# A nanobody against an HxlR-family regulator

How does a binder hold a site that offers greasy side chains, exposed backbone and charged groups close together? Nonpolar surfaces reward a snug fit, while polar atoms give up their water and need a partner in return. That is the problem posed by this HxlR-family transcriptional regulator from Thiothrix eikelboomii, where the site spans helices, strands and a loop.

The target sequence: MSPTTQSAYSQLEDVVGCKWSVSVLRAIAEGVSRPGALERHVQGISTKVLSERLRKLTSYGLLAKQVYAEVPPRTEYSLTENGQKLVRIIDQLKLLDVEIKRTET

The starting nanobody: QVKLEESGGGLVQAGRSLRLSCAASEHFYSIELMGWFRQAPGKERESVAVINWNDGSTSYADSVKGRFTISRDNAKKTLYLQMNSLKPEDTAVYYCAAMTLSGIGFDSWGQGTQVTVSS

Co-folded model of the target and the binder:
């Protein structure tokens, strides 16, 4: 794990270029915070892929992980300030995608 | 990866007490949560008690509240479960488990120690 050798822009490319990362970020933005609920919400994502993406998004500073010593134990993910900014950027990219597709009539 | 070794299980009469220990070695500085879980024959494994390793907060299953106490000794890198007023229903294999900083769930488990409570 060597995030200091990877530029912030390169990390953002890893996220935006990955449909699973985008789907996970948007699900968290919608209030889905627990790994089990995320797996059910993001149709088709495997447990392995979800685990990897949550770890990477957290290491990039886009998610915060909160653990609760409960029975049963609970883990929740939320967007950081930078995570919120990235979701807004992703929303703009989705709008652009719609505009581009309109011109392909 | 945290290596976990349980001890302290055995056969005991109902109403008596046992104290389980779990020695944690290597990479203990990355632990966020530790817990005790148990599995009775033919049943799914269930969480019994959990402790936040950093702030010391604890939680218990309703079935053991007031009877069991989870605690830790940071100097000895050891997790404990004090089990008082034991009932035959507490008979199970007890597992120590840890959630590390990088895990999304409990990713380190001990081998388990048998607790048998006779009436």
């Amino acid at each position: 794990m060597s995030p200091t050798t990877q530029s912030a822009y390169s990390q953002l490319e890893d996220v935006v270029g990955c449909k699973w990362s985008v789907s996970v970020l948007r699900a968290i933005a919608e209030g889905v915070s627990r790994p089990g609920a995320l797996e059910r919400h993001v149709q088709g994502i495997s447990t392995k892929v979800l685990s990897e993406r949550l770890r990477k998004l957290t290491s990039y500073g886009l998610l915060a992980k909160q653990v609760y010593a409960e029975v049963p134990p609970r883990t929740e993910y939320s967007l950081t300030e930078n995570g919120q900014k990235l979701v807004r950027i992703i929303d703009q990219l989705k709008l652009l995608d719609v505009e581009i597709k309109r011109t392909e009539t | 990866q945290v290596k976990l070794e349980e001890s302290g299980g055995g056969l005991v009469q109902a109403g008596r007490s046992l104290r389980l220990s779990c020695a944690a070695s290597e990479h203990f500085y990355s632990i966020e949560l530790m817990g005790w879980f148990r599995q009775a024959p033919g049943k799914e494994r269930e969480s019994v008690a959990v402790i936040n390793w950093n702030d010391g907060s604890t939680s218990y299953a309703d079935s053991v509240k007031g009877r069991f106490t989870i605690s830790r000794d940071n100097a000895k890198k050891t997790l404990y479960l004090q089990m008082n007023s034991l009932k035959p229903e507490d008979t199970a294999v007890y597992y120590c488990a840890a959630m590390t900083l990088s895990g999304i769930g409990f990713d380190s488990w001990g081998q388990g120690t048998q607790v048998t409570v006779s009436s």

Residues are numbered sequentially along each chain, not by an antibody scheme. Every structure and every change in binding described here comes from computation, not from laboratory measurement. Each mutant is built on and compared with the baseline, the best design up to that point.

## CDR1 and CDR2 along the strand and loop

Does L33Y improve the predicted fit with the target? No, modelled binding worsens. The binder's Leu33, in CDR1, rests against the target's Val67, Tyr68 and Ala69. With tyrosine there, the nanobody cannot be placed reliably. A rigid ring with a hydroxyl at its tip may be too much for a space that leucine fills.

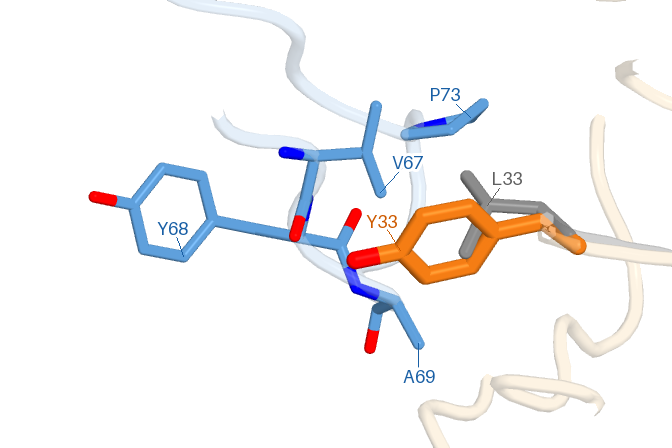
L33Y, overlaid on the earlier design's pose near the target's Val67, Tyr68, Ala69 and Pro73, with the old side chain gray, the new one orange and target residues blue. Only one of the repeated predictions is pictured each time, with dashes for its possible hydrogen bonds; the discussion ignores those that don't recur across predictions.

Is predicted binding impaired by S59V? Yes, it is. The binder's Ser59, in CDR2, hydrogen-bonds to the backbone of the target's Ala69 and touches Glu70. The mutant has no dependable binding position. Valine lacks a hydroxyl and branches close to the main chain, so it may crowd the target's loop.

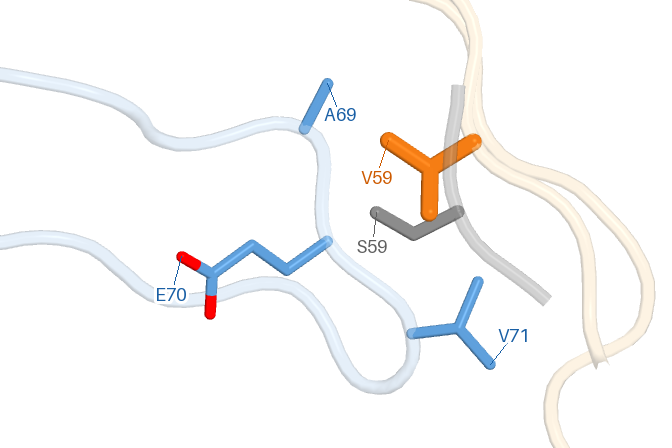
S59V beside the target's Ala69, Glu70 and Val71.

Does E32W bring about stronger predicted binding than the baseline's? No, it weakens. The binder's Glu32, in CDR1, forms a salt bridge with the target's Lys65 and leans on Val67. Tryptophan leaves the complex ill-defined, perhaps because it replaces the lysine's polar partner with a bulky ring.

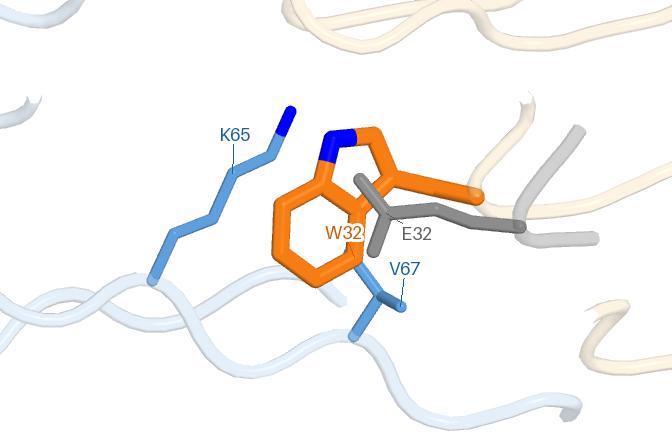
E32W with the target's Lys65 and Val67.

Does the S59G mutant show enhanced predicted affinity? Yes, and it becomes the baseline. The serine's hydrogen bond and its contact with the target's Glu70 give way to a bond between the main chains of the binder's Gly59 and the target's Ala69. Having no side chain probably lets the backbones approach each other. This also suggests that valine's trouble was its bulk more than the missing hydroxyl.

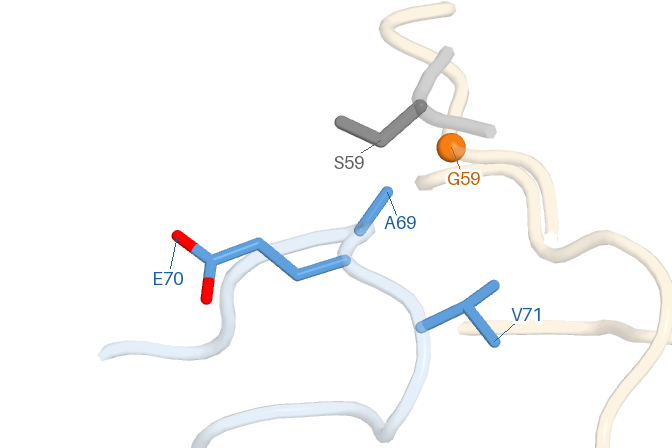
S59G next to the target's Ala69, Glu70 and Val71.

Is the mutant with N52F and G59I a weaker or stronger partner? Much weaker, the prediction says. In CDR2, the binder's Asn52 only grazes the target's Val67 and Ala69, while Gly59 makes the backbone bond. With both enlarged, no credible arrangement emerges. Isoleucine could crowd the loop as valine seems to, but the phenylalanine may share the blame.

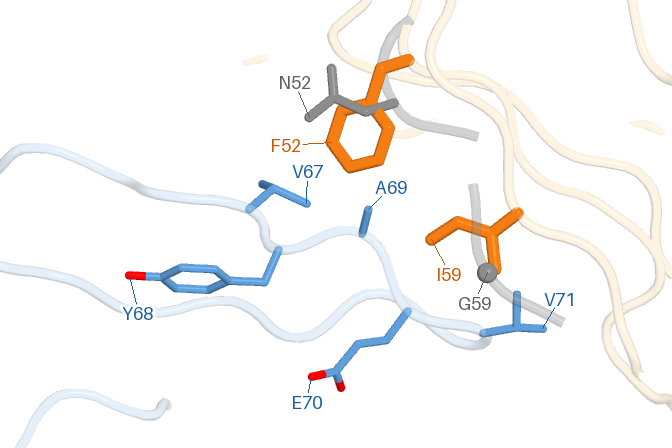
G59I and N52F along the target's stretch from Val67 to Val71.

## CDR3 and CDR1 around the strand and helices

Does L101F improve the modelled fit? No, predicted binding is essentially unchanged, and leucine stays. The binder's Leu101, in CDR3, hydrogen-bonds to the target's Lys65 through its backbone. Phenylalanine keeps that bond and adds a contact with the target's Thr58, to no clear benefit. The main chain seems to do the useful work here.

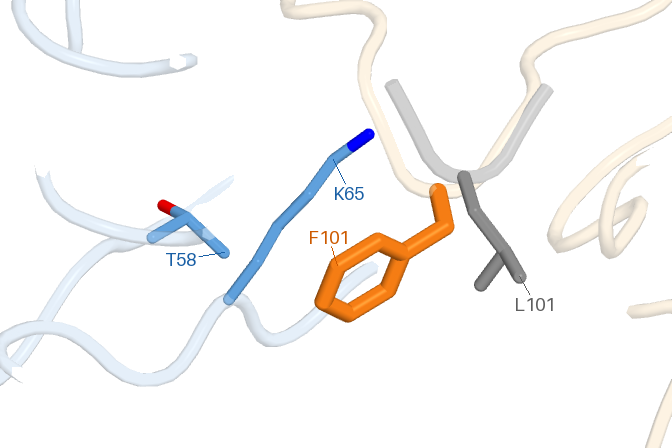
L101F with the target's Thr58 and Lys65.

Is predicted binding impaired by L33Y together with G103H? Yes, severely. In the baseline, the binder's Leu33 lies against the target's Val67 and Ala69, and Gly103 in CDR3 offers its backbone to Lys65. The mutant finds no trustworthy position. Tyrosine was already unfavorable alone, so histidine's share is uncertain, though it could disturb a loop shape that glycine permits.

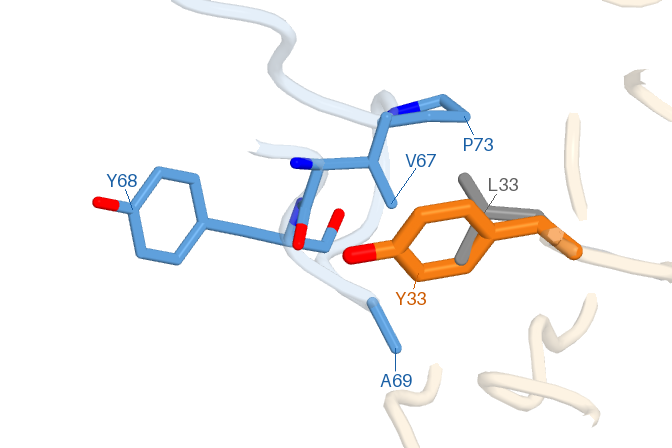
L33Y superimposed on the earlier design's pose, near the target's Val67, Tyr68, Ala69 and Pro73.

Do T58A and I104T bring about stronger binding? No, the prediction roughly matches the baseline, and neither is kept. The binder's position 58, in CDR2, only brushes the target's Ala69 as either threonine or alanine. Its Ile104, in CDR3, nestles among the target's Pro35, Ser51, Leu54 and Tyr77. Threonine retains contact with Ser51 and Leu54 and hydrogen-bonds to Ser51, which may offset the lost nonpolar contact.

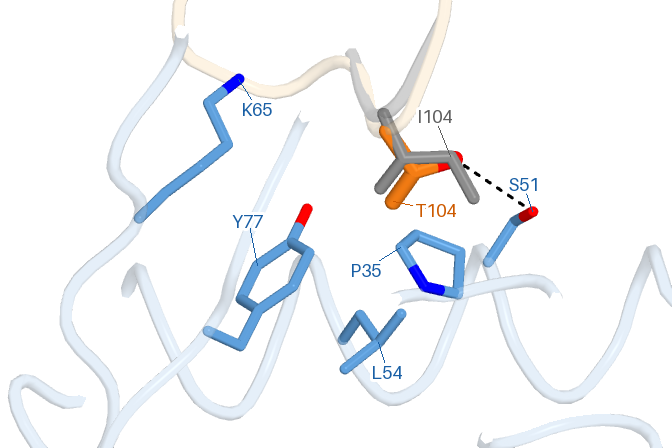
I104T among the target's Pro35, Ser51, Leu54, Lys65 and Tyr77.

Does the L33D mutant show enhanced predicted affinity? No, it is greatly diminished. The binder's leucine covers the target's Val67 and Ala69, whereas with aspartate no convincing complex forms. Burying a carboxylate against those nonpolar side chains would strip away its water without supplying a partner, a likely reason for the loss.

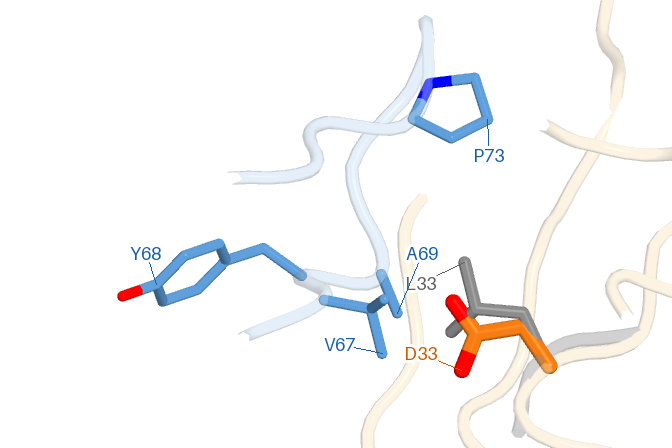
L33D laid onto the earlier design's pose, by the target's Val67, Tyr68, Ala69 and Pro73.

Is the mutant with E32Q and S102D a weaker or stronger partner? Stronger, by prediction, and both swaps join the baseline. The binder's Gln32 trades the salt bridge to the target's Lys65 for a hydrogen bond, lying against that lysine and still against Val67. In CDR3, Asp102 touches the target's Arg55 as serine did, and the binder's Leu33 picks up contact with Tyr68. A negative charge near arginine is plausibly helpful, but no salt bridge appears, and neither swap can be credited alone.

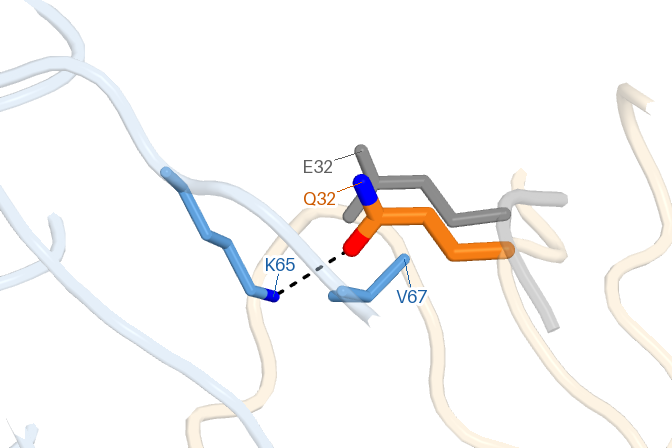
E32Q with the target's Lys65 and Val67.

Does I104T by itself improve the modelled fit? No, predicted binding stays about level, so isoleucine remains. The binder's threonine loses the target's Pro35, keeps Ser51, Leu54 and Tyr77, and again hydrogen-bonds to Ser51. This pocket apparently accepts a smaller, polar side chain when its hydroxyl has a partner.

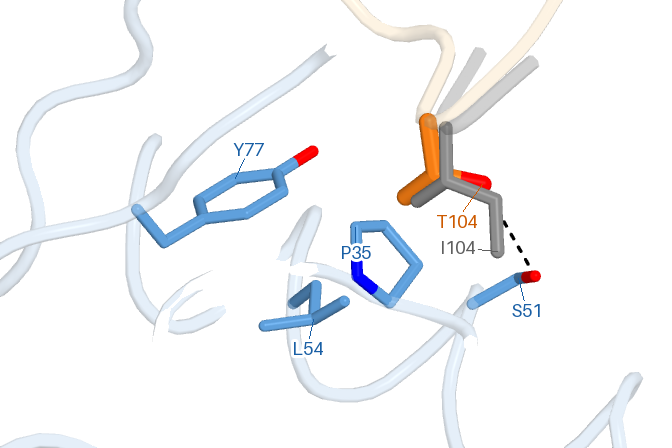
I104T amid the target's Pro35, Ser51, Leu54 and Tyr77.

## The stretch from Lys65 to Thr75

Is predicted binding impaired by I51W with G59F? Yes, heavily. The binder's Ile51, in CDR2, has only a glancing contact with the target's Ala69, to which Gly59 is bonded. With the aromatic pair, the nanobody's placement becomes unreliable. A ring at 59 probably keeps the backbones apart, although tryptophan might separately disrupt the nanobody's own fold.

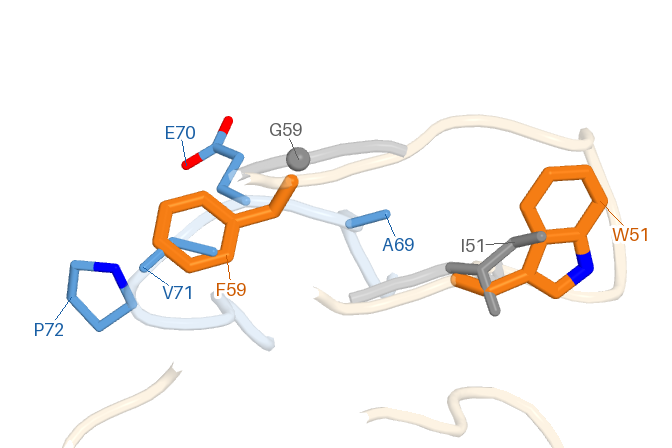
G59F and I51W set on the earlier design's pose, beside the target's Ala69, Glu70, Val71 and Pro72.

Do L33F and F106I bring about stronger predicted binding? No, it weakens sharply. The binder's Leu33 spans the target's Val67, Tyr68 and Ala69, and Phe106 in CDR3 rests on Pro73. The mutant yields no dependable complex. Aromatic rings often stack well on proline, so removing one may hurt, and a ring at 33 echoes the unfavorable tyrosine. The two effects cannot be separated.

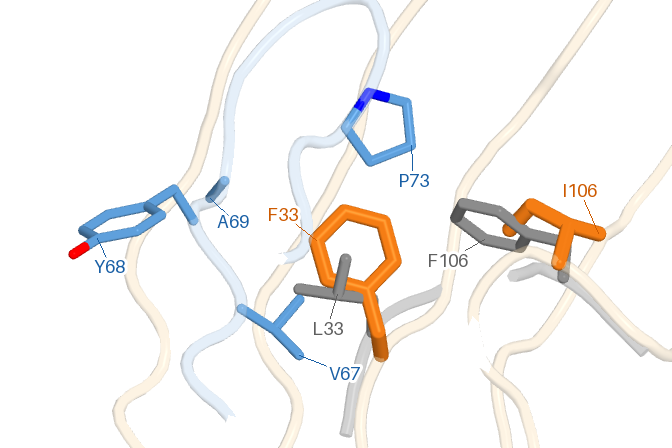
L33F and F106I with the target's Val67, Tyr68, Ala69 and Pro73.

Does the mutant with M99Q and L101E show enhanced predicted affinity? Yes, and both swaps enter the baseline. In CDR3, the binder's Met99 merely skims the target's Lys65, Val67 and Thr75, while glutamine hydrogen-bonds to Thr75. Glu101 preserves the backbone bond to Lys65, and the binder's Val50 gains contact with Pro73. The new hydrogen bond is an attractive explanation, though a negative charge near the lysine could also contribute.

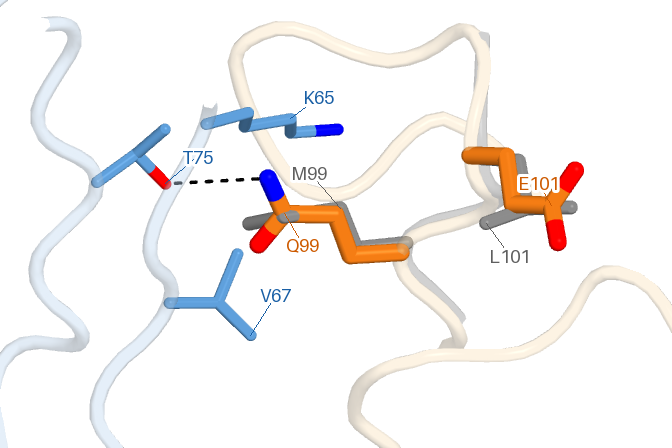
M99Q and L101E near the target's Lys65, Val67 and Thr75.

Is the N52D mutant a weaker or stronger partner? Far weaker, as modelled. The binder's Asn52 makes only faint contact with the target's Val67 and Ala69, yet the similarly shaped aspartate leaves the binding position unresolved. Such slight contacts do not explain the loss. The added charge, or the missing amide hydrogen-bond donor, may matter.

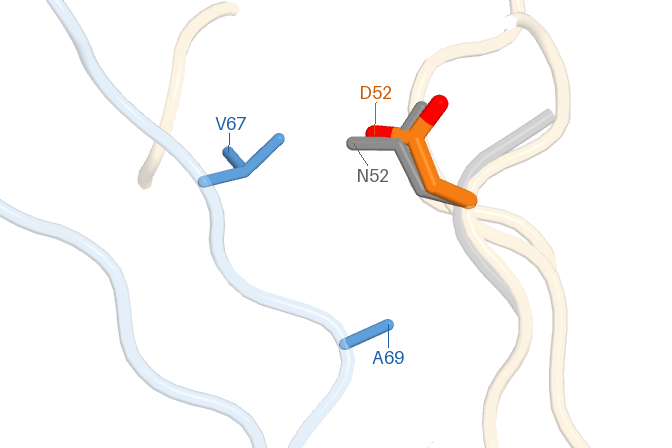
N52D overlaid on the earlier design's pose, near the target's Val67 and Ala69.

Do L33M and I104V improve the modelled fit? No, predicted binding worsens. The binder's Met33 touches the same target residues as leucine. Val104 keeps the target's Pro35, Ser51 and Leu54, loses Tyr77 and gains a backbone bond to Thr75. Elsewhere, the binder's Gln32 leaves Val67, and Val50 loses Pro73 while gaining Glu70. The interface seems to shift unfavorably, but either swap could be responsible.

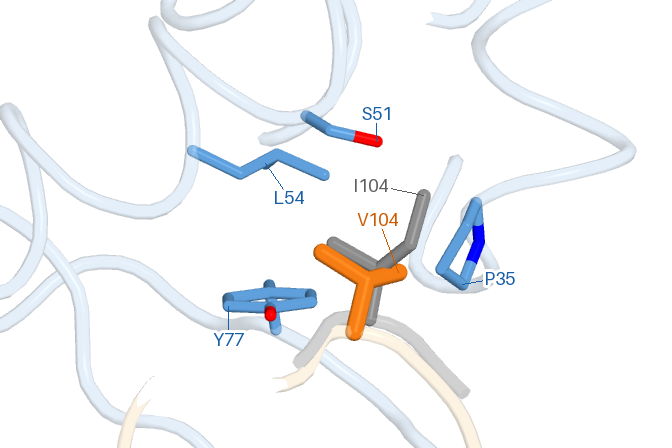
I104V among the target's Pro35, Ser51, Leu54 and Tyr77.

Is predicted binding impaired by Q99I? Yes, it is. Isoleucine cannot make the binder's hydrogen bond to the target's Thr75 and, like methionine before it, hardly reaches Lys65, Val67 or Thr75. The binder's Gly59 also loses its bond to Ala69, and Leu33 loses Tyr68. New contacts from Leu33 to Pro73 and from Val50 to Glu70 and Val71 do not compensate. Glutamine may therefore help hold the wider interface in register.

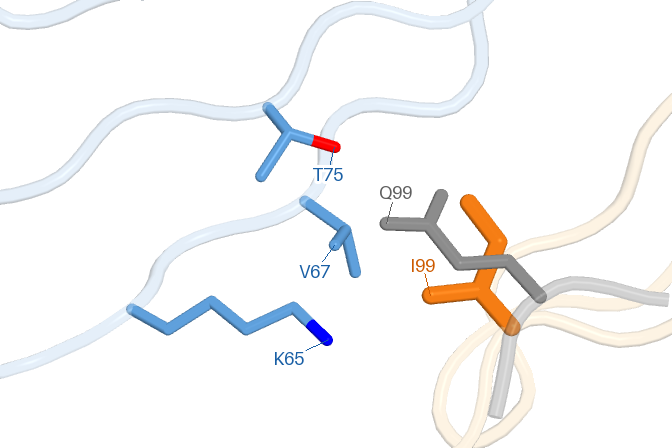
Q99I with the target's Lys65, Val67 and Thr75.

Do V50N and T58S bring about stronger predicted binding? No, it weakens, and neither is kept. The binder's Val50, in CDR2, touches the target's Ala69 and Pro73. Asparagine keeps Ala69 and bonds to the backbone of Glu70 but gives up Pro73, while Ser58 stays as marginal as threonine. The binder's Asn52 gains a bond to the backbone of Val67, and Leu33 loses Tyr68. The added hydrogen bonds may not repay the lost nonpolar contact, though the swaps are not tested apart.

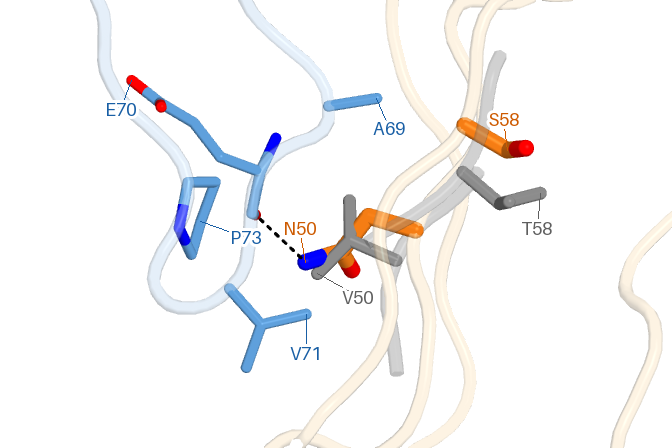
V50N and T58S beside the target's Ala69, Glu70, Val71 and Pro73.

## The whole interface

The best design carries E32Q, S59G, M99Q, L101E and S102D. It is predicted to bind far better than the starting nanobody, with moderate confidence in the modelled interface.

Its sequence: QVKLEESGGGLVQAGRSLRLSCAASEHFYSIQLMGWFRQAPGKERESVAVINWNDGSTGYADSVKGRFTISRDNAKKTLYLQMNSLKPEDTAVYYCAAQTEDGIGFDSWGQGTQVTVSS

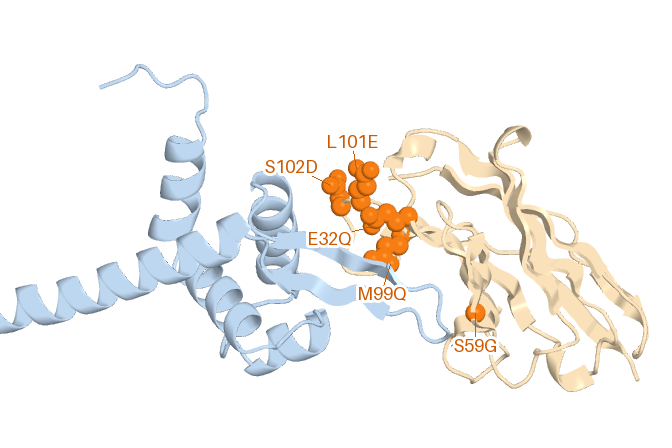
The whole final complex, with the target pale blue, the binder pale orange and side chains that differ from the start as orange spheres.

So what does this target want? Along its strand and loop, the predictions favor a close fit: leucine at binder position 33 against Val67, Tyr68 and Ala69, and glycine at 59 for a backbone bond with Ala69. The binder's Val50 and Phe106 cover the target's Pro73, though each is only ever changed alongside another swap.

For polar contacts, the predictions favor glutamine at binder position 99, facing the target's Thr75. The target's Lys65 is met by the binder's Gln32 and the backbones of Thr100, Glu101 and Gly103, while Asp102 lies against Arg55. The swaps at 32, 101 and 102 arrive in pairs, so their individual worth is uncertain. At binder position 104, isoleucine and threonine do about equally well in the pocket by the target's Ser51 and Leu54.

The predictions argue against rings or a negative charge at binder position 33, bulk at 59, tryptophan at 32, aspartate in place of Asn52 and isoleucine at 99. Extra contacts alone are no guarantee of better predicted binding, especially when they come at the expense of existing ones.